Engineer: The target is an (S)-ureidoglycine aminohydrolase cupin domain-containing protein from Actinomycetes.

Target sequence: MTISDVQVLAKGEGVAVIPPPTDYAEVSPGWREVEHRARLEVPGALAAAWEGVPGSVRIPRWPYHEVCVLLRGRVAIEDAEGGRREFGAGESFLVPAGFDGWWHTLEATEKIFVAIPGGAA

Starting nanobody, numbered sequentially along the chain: EVQLVESGGGLVQAGGSLRLSCAASGFTFSLKTMYWYRQAPGKQRVVVASIDSGGGTQYSNSVKGRFTISRDNAKNTVYLQMNSLKPEDTAVYYCAREKSKLNPFEYHWGQGTQVTVSS

Predicted complex (target, then binder):
């Protein structure tokens, strides 16, 4: 392998993917997001840059462990009982696989994320 | 059952052209983004092109201007027109459908088609 195999994770790099809103249990009107996935298939991980506008999605069972590093903007993670934490630019967090809750994009936001398969449920 | 069958690979001289086809079944083809990946010897698979349900296309920089992805929803088929081929394009080419947000590790690959570009 050489330097040409190193993949940049950034807006405008890689493969732009717009997840269909029907992939979520619930989605707010006007929800928009774009994933900029690395072109390299890495076994056991998905790495991407991400951008989104204000809105919310319901994810009853987070399908993977998701490490998020926020570059700009502000988001909140809310559990099924209404417990909530907000995160801003420069902050990082992990949403564990199986988490039951909401992702809220509170401002126009950019992040880097890595999705890692969860174990058997 | 999702099935993807690639065809059209072969041996070609540098500067030549090939057209790959991928016949798809087992899902609503017209609603899914389709991808071409390639895997060169000793390397991991990478996306070289994609086409969304509305016909929007994306290309890796290494193939942009030389490769054209297209789809025929009536035939459930995605194509890759490969022009100005280079030895660096030598790889097994795979077609794939869009991964779900909720199942991004569910891999639906065809068997692949070998493309070999001689200098």

Analyst: All structures and outcomes here come from computation, not from experimental measurement.

Engineer: True or false: Q58→D, in the binder's CDR2, strengthens predicted binding.

Analyst: True, predicted binding improves, and this becomes the working design. Q58 hydrogen-bonds to the backbone of target A16. Aspartate instead lies against target G14, V15 and R39, forming a salt bridge with the arginine that plausibly explains the gain. The pose also shifts: binder Y37 and R45 lose their hydrogen bonds to target E41, while binder T33 gains one to the A16 backbone.

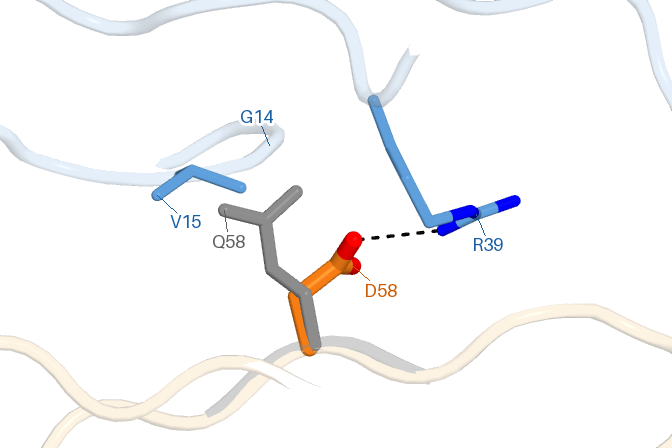
Q58→D near target G14, V15 and R39, with the old binder laid onto the new pose, the old side chain gray, the new one orange and target residues blue. Throughout, dashed lines are the polar contacts of just the one model drawn; the description keeps to bonds found in a majority of the models.

Engineer: I'm curious whether T33→V, in CDR1, leaves the target bound more firmly.

Analyst: No, less firmly in the prediction, so T33 stays. Valine is about threonine's size and touches target V17, but the hydrogen bond to the target's A16 backbone disappears, as does binder Y35's contact with target V15. The missing hydroxyl is a likely cause.

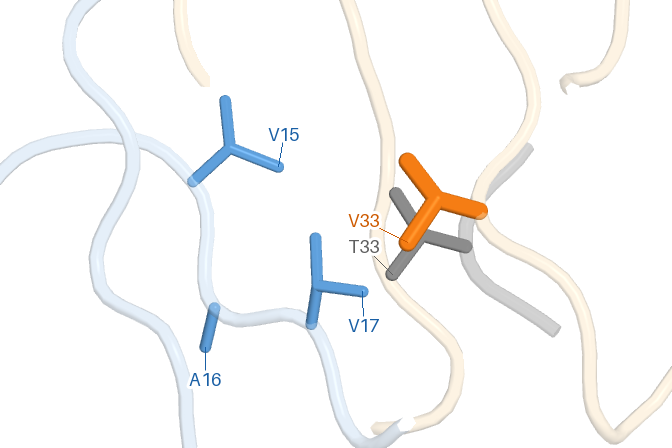
T33→V beside target V15, A16 and V17.

Engineer: What verdict would you give K101→N, in CDR3?

Analyst: Very unfavourable; predicted binding drops sharply. K101 reaches along target P19, D23 and Y24, forms a salt bridge with E35 and hydrogen-bonds to Y64. With asparagine, the binder cannot be placed reliably. A short, neutral side chain probably lacks the reach and charge this site favors.

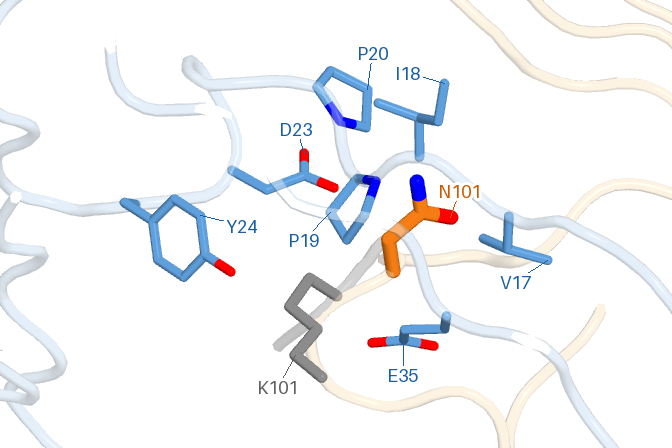
K101→N with target P19, D23, Y24 and E35.

Engineer: Compared with the working design, does the Y35→S version have improved binding?

Analyst: No, predicted binding declines steeply. Y35, in CDR1, rests against target V15, and the serine variant has no dependable modelled arrangement. Removing the aromatic ring may leave a gap over this hydrophobic spot on the target's strand.

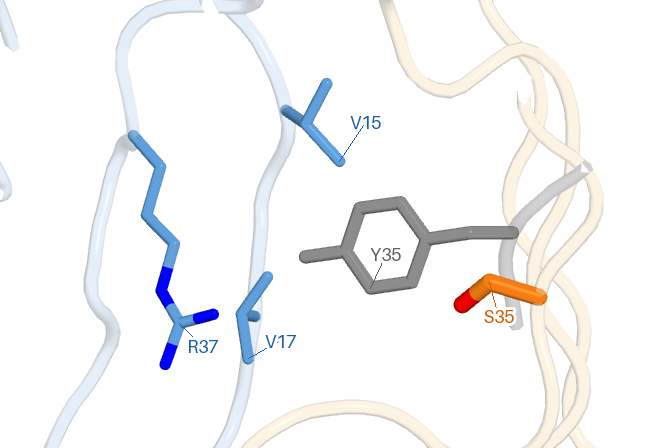
Y35→S near target V15, V17 and R37.

Engineer: I'm thinking about D52→N + K101→R for the binder. Worth it?

Analyst: Probably, yes. A large gain is predicted, and both mutations carry forward. In CDR2, D52 only touches target A16, whereas asparagine also hydrogen-bonds to its backbone. Arginine keeps lysine's bonds to target D23, E35 and Y64 and adds packing against E35, though it lies near the positive target R37. Binder L31 gains contact with target P20, while binder T33 loses its backbone hydrogen bond. This step alone cannot divide the credit.

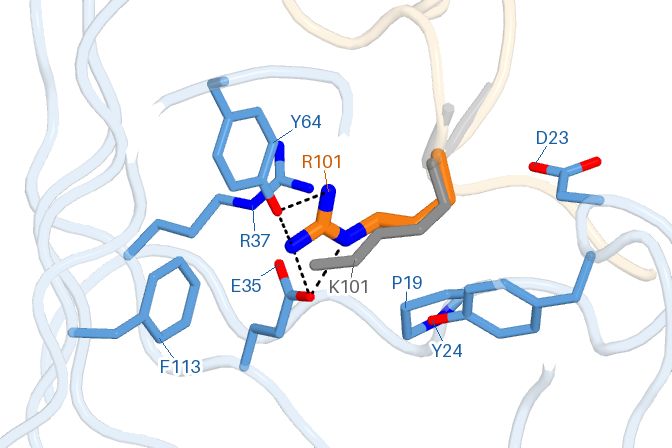
K101→R among target P19, D23, Y24, E35, R37 and Y64.

Engineer: True or false: N52→D, with R101 left in place, strengthens predicted binding.

Analyst: False; predicted binding gets much weaker. Aspartate only grazes target A16, without the backbone hydrogen bond, and binder Y107 loses contact with target P43. This reversal isolates N52 as important, probably because its amide can donate a hydrogen bond to a backbone carbonyl, which a carboxylate cannot.

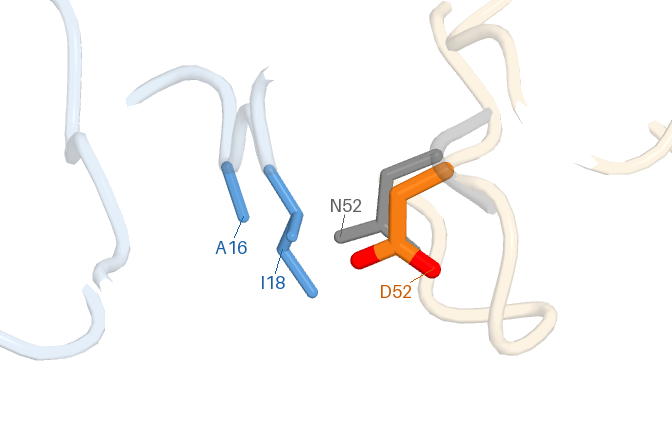
N52→D beside target A16 and I18.

Engineer: Does R101→Q leave the target bound more firmly than the working design does?

Analyst: No, far less firmly, as modelled. Glutamine retains the contact with target P19 and the main-chain hydrogen bond to D23, but loses Y24, the E35 salt bridge and the Y64 hydrogen bond. Polarity alone seems a poor substitute for a long, positive side chain.

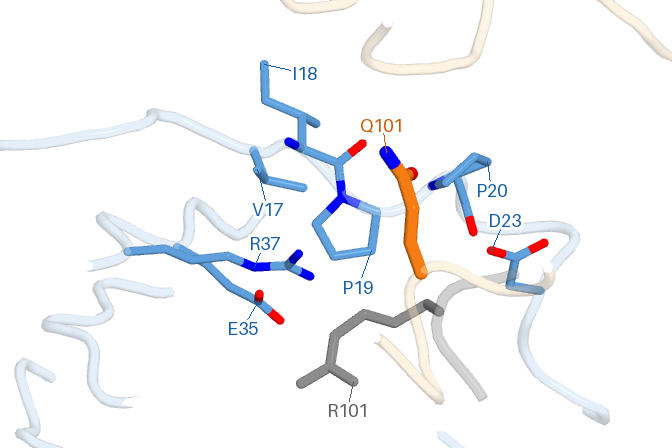
R101→Q with target P19, D23, E35 and R37.

Engineer: What is your verdict on N52→L + S53→M, both in CDR2?

Analyst: Strongly unfavourable; expected binding goes far down, and no trustworthy pose emerges. Leucine's side chain cannot reproduce N52's hydrogen bond to target A16, and methionine adds bulk where S53 just brushes target I18. Losing the amide fits the N52→D result, but either mutation could contribute.

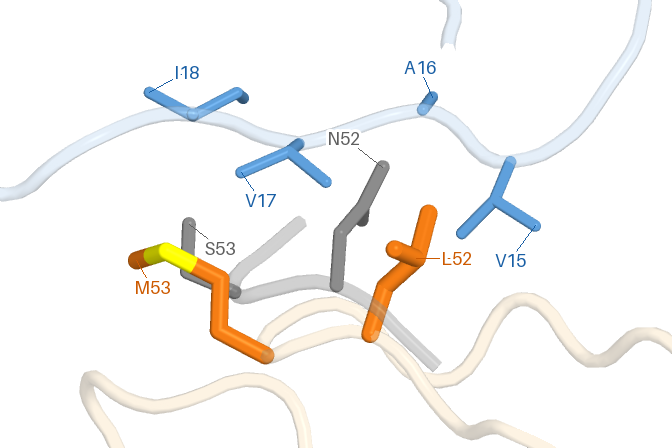
N52→L + S53→M along target V15, A16, V17 and I18.

Engineer: Could you tell me if the P104→I version binds better than the working design?

Analyst: No, predicted binding declines. Both residues touch target L46 and Y64 from CDR3, so the local contacts don't explain it. Elsewhere, binder Q44 and N52 lose packing against target V42 and A16, and binder N61 loses its hydrogen bond to target S4. Proline's rigidity may help set the loop's shape.

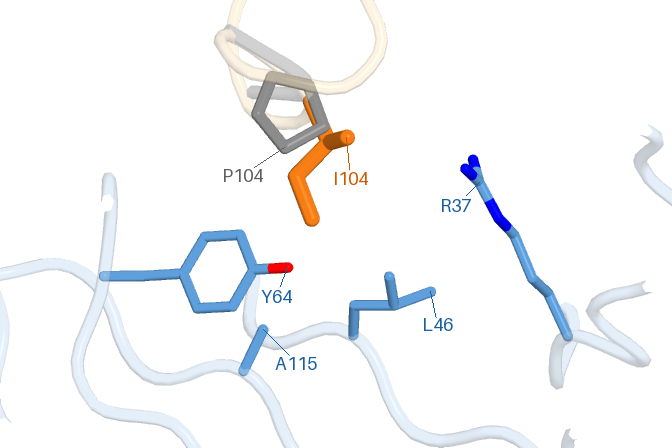
P104→I near target R37, L46, Y64 and A115.

Engineer: How about R101→F? Worth it?

Analyst: Probably not; binding is predicted to fall a long way. Phenylalanine covers target P19, D23, Y24 and E35 much as arginine does, yet offers neither the salt bridge to E35 nor the hydrogen bond to Y64. Filling the space is apparently not enough.

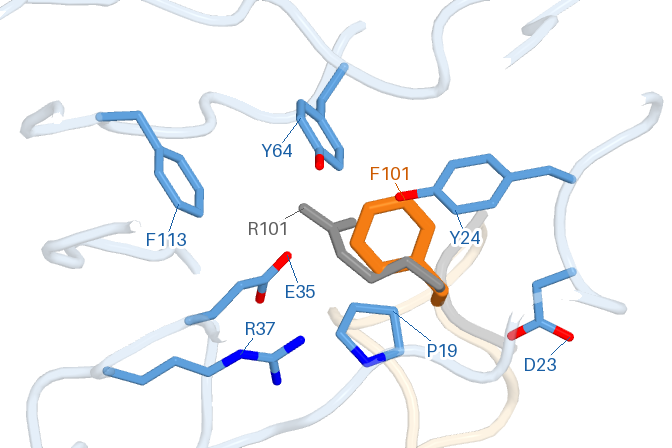
R101→F among target P19, D23, Y24, E35 and Y64.

Engineer: True or false: Y59→P + R101→K strengthens predicted binding.

Analyst: False; predicted binding gets weaker. In CDR2, proline preserves position 59's backbone hydrogen bond to target R39. Lysine keeps the bonds to target E35 and Y64 but gives up arginine's packing against E35. Binder N61's hydrogen bond to target S4 also goes. A looser fit at 101 or backbone strain from proline could be responsible.

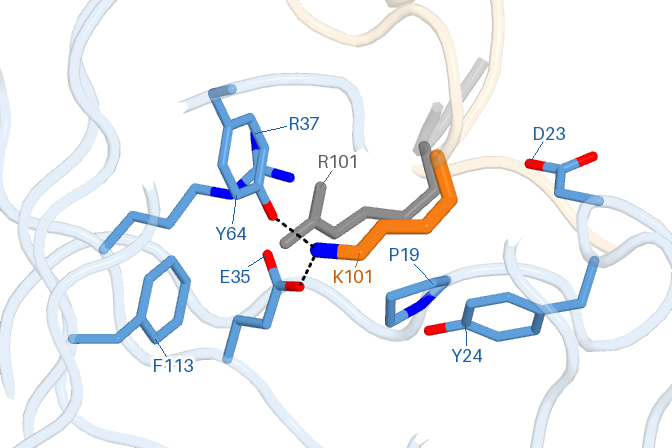
R101→K with target D23, Y24, E35, R37 and Y64.

Engineer: I'm curious whether N52→W + S100→M holds the target more firmly.

Analyst: No, much less firmly by prediction, with no reliable placement of the binder. Tryptophan puts a large ring where N52 bonds to the target's A16 backbone, while methionine replaces a CDR3 serine that only skims target D23. Crowding at 52 is plausible, though the mutations aren't separated.

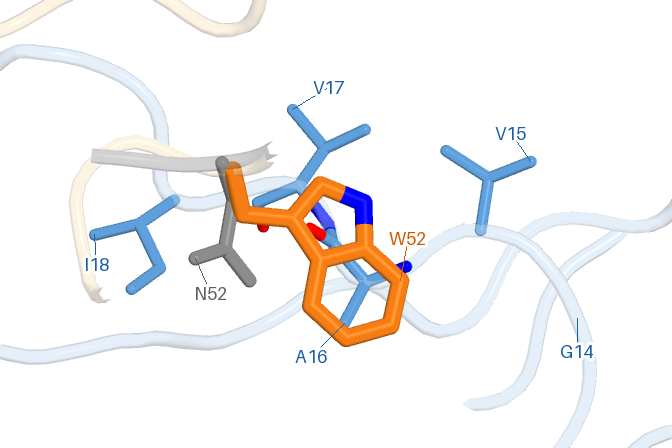
N52→W near target V15, A16, V17 and I18, with the variant laid onto the earlier design's pose.

Engineer: What verdict does L102→F, in CDR3, get?

Analyst: Unfavourable; modelled binding goes down sharply. Leucine touches both target Y24 and P63, while phenylalanine keeps only P63. Its binder neighbor R101 gains a hydrogen bond to Y24 but loses its main-chain bond to target D23, and binder K32 loses contact with target P20. The larger ring seems to unsettle the loop's fit.

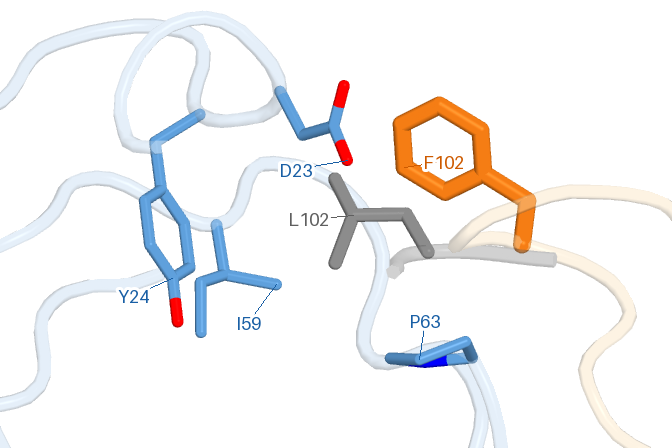
L102→F beside target D23, Y24, I59 and P63.

Engineer: Against the working design, does L31→H, in CDR1, improve binding?

Analyst: No, predicted binding is on a par, so L31 stays. Histidine leans on target P20 just as leucine does, suggesting that either supplies enough surface. Binder Q44 loses contact with target V42, so that loss alone probably costs little.

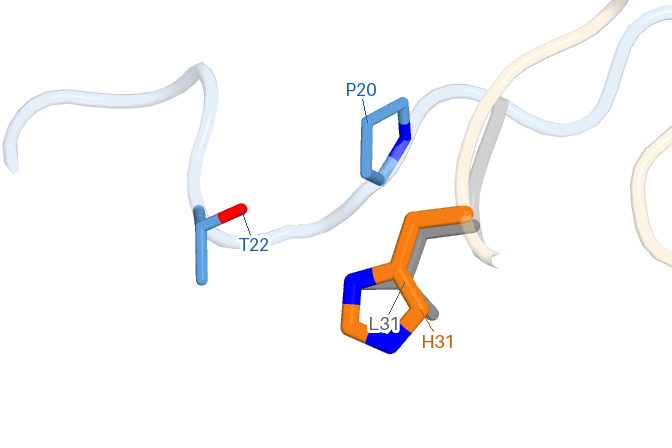
L31→H near target P20 and T22.

Engineer: I'm considering F105→D, in CDR3. Is it worth making?

Analyst: Probably not; a steep fall in binding is predicted. F105 nestles in a largely nonpolar patch formed by target G44, A45, L46, Y64, A115 and P117. The aspartate variant yields no credible pose, likely because it removes the ring's broad contact and puts a charge where shedding water is costly.

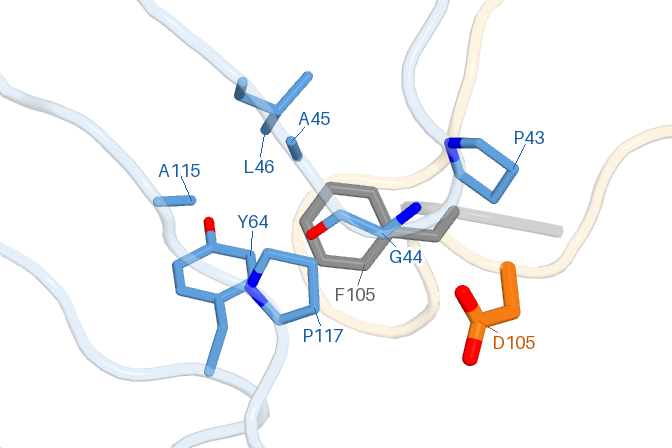
F105→D among target G44, A45, L46, Y64, A115 and P117.

Engineer: True or false: K32→R, in CDR1, strengthens predicted binding.

Analyst: True, predicted binding improves, and R32 joins the working design. Both residues touch target P20 and form a salt bridge with target D23, so the contacts don't explain the gain. Arginine's flat, charged end may simply meet those partners with better geometry.

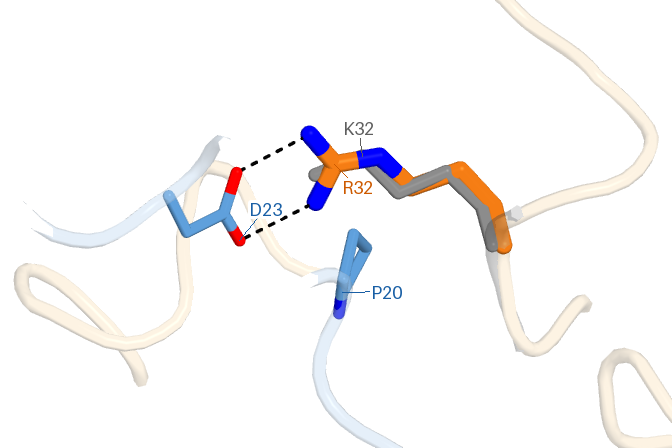
K32→R beside target P20 and D23.

Engineer: Would S50→F + D58→I, both in CDR2, leave the target bound more firmly?

Analyst: No, far less firmly in the prediction. Phenylalanine makes fuller contact with target V15 than serine does, but binder Y35 loses its own contact there. Isoleucine lies against target G14, V15 and R39 without the salt bridge. Either the lost charge pairing or competition around V15 could outweigh the added hydrophobic surface.

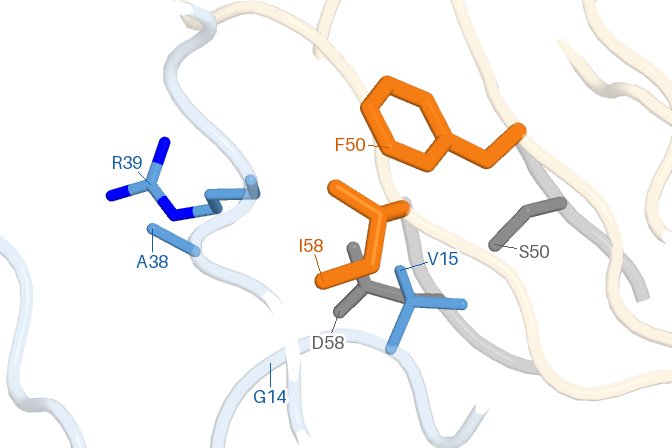
S50→F + D58→I with target G14, V15, A38 and R39.

Engineer: What verdict would you give Y35→L + S53→D?

Analyst: Unfavourable; predicted binding goes down. Leucine loses tyrosine's contact with target V15 and finds no lasting replacement, while position 53 remains at the fringe of target I18. Binder L31 also parts from target P20. The missing ring is a reasonable suspect given Y35→S, but the aspartate may share responsibility.

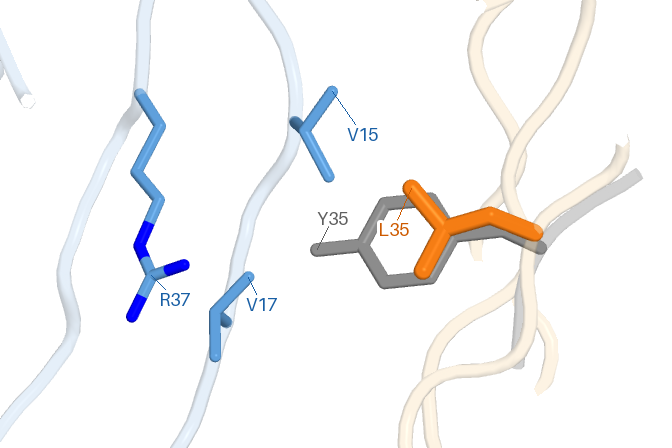
Y35→L near target V15, V17 and R37.

Engineer: Compared with the working design, does E98→R, in CDR3, improve binding?

Analyst: No, predicted binding declines greatly. E98 forms a salt bridge with target R37, and the mutation sets two positive side chains against each other. Binder Y37 and Y107 gain hydrogen bonds to target E41, but these apparently cannot offset turning attraction into repulsion.

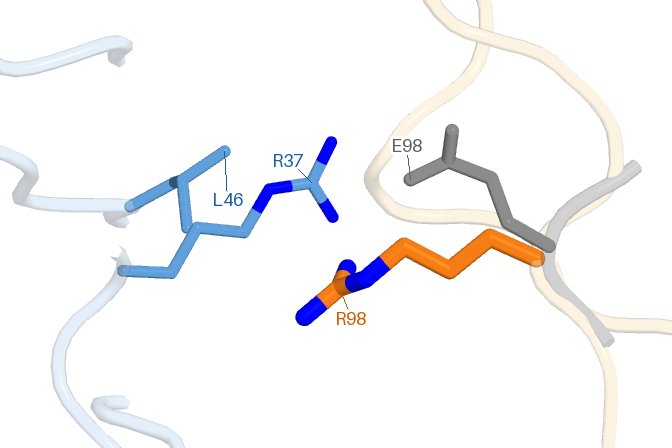
E98→R beside target R37 and L46.

Engineer: Which design ranks highest overall?

Analyst: The one carrying K32→R + D52→N + Q58→D + K101→R. It is predicted to bind far better than the start, and its interface is modelled with confidence.

Its sequence is: EVQLVESGGGLVQAGGSLRLSCAASGFTFSLRTMYWYRQAPGKQRVVVASINSGGGTDYSNSVKGRFTISRDNAKNTVYLQMNSLKPEDTAVYYCAREKSRLNPFEYHWGQGTQVTVSS

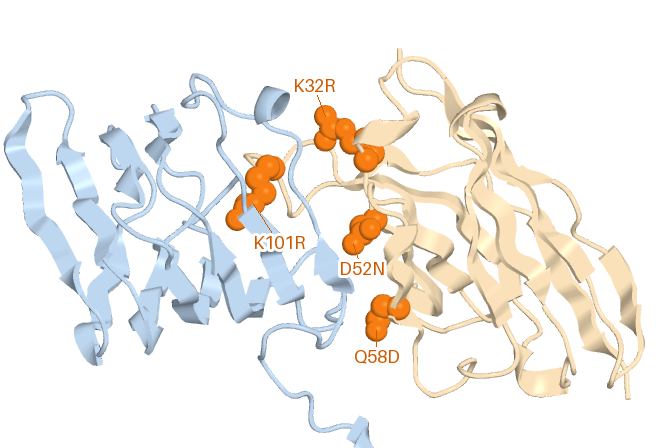
The whole final complex, with the target pale blue, the binder pale orange and the side chains that differ from the start as orange spheres.

Engineer: What does this target want from a binder?

Analyst: The predictions favor matched charges: arginines at binder 32 and 101 facing target D23 and E35, and acidic residues at binder 58 and 98 facing target R39 and R37. Along the target's V15–V17 strand, they favor asparagine at binder 52 for the backbone hydrogen bond and tyrosine at 35 to cover V15. Threonine is preferred to valine at binder 33, although its hydrogen bond does not persist in the final design.

In the binder's CDR3, they favor fitted nonpolar residues: L102 against target Y24 and P63, P104 against L46 and Y64, and the ring of F105 in the adjoining hydrophobic patch. Binder position 31 accepts leucine or histidine. The predictions argue against neutral residues at 101, a positive charge at 98, aspartate at 52 or 105, a small side chain at 35 and a bulky ring at 102. More generally, they disfavor trading a well-placed polar interaction for extra hydrophobic bulk.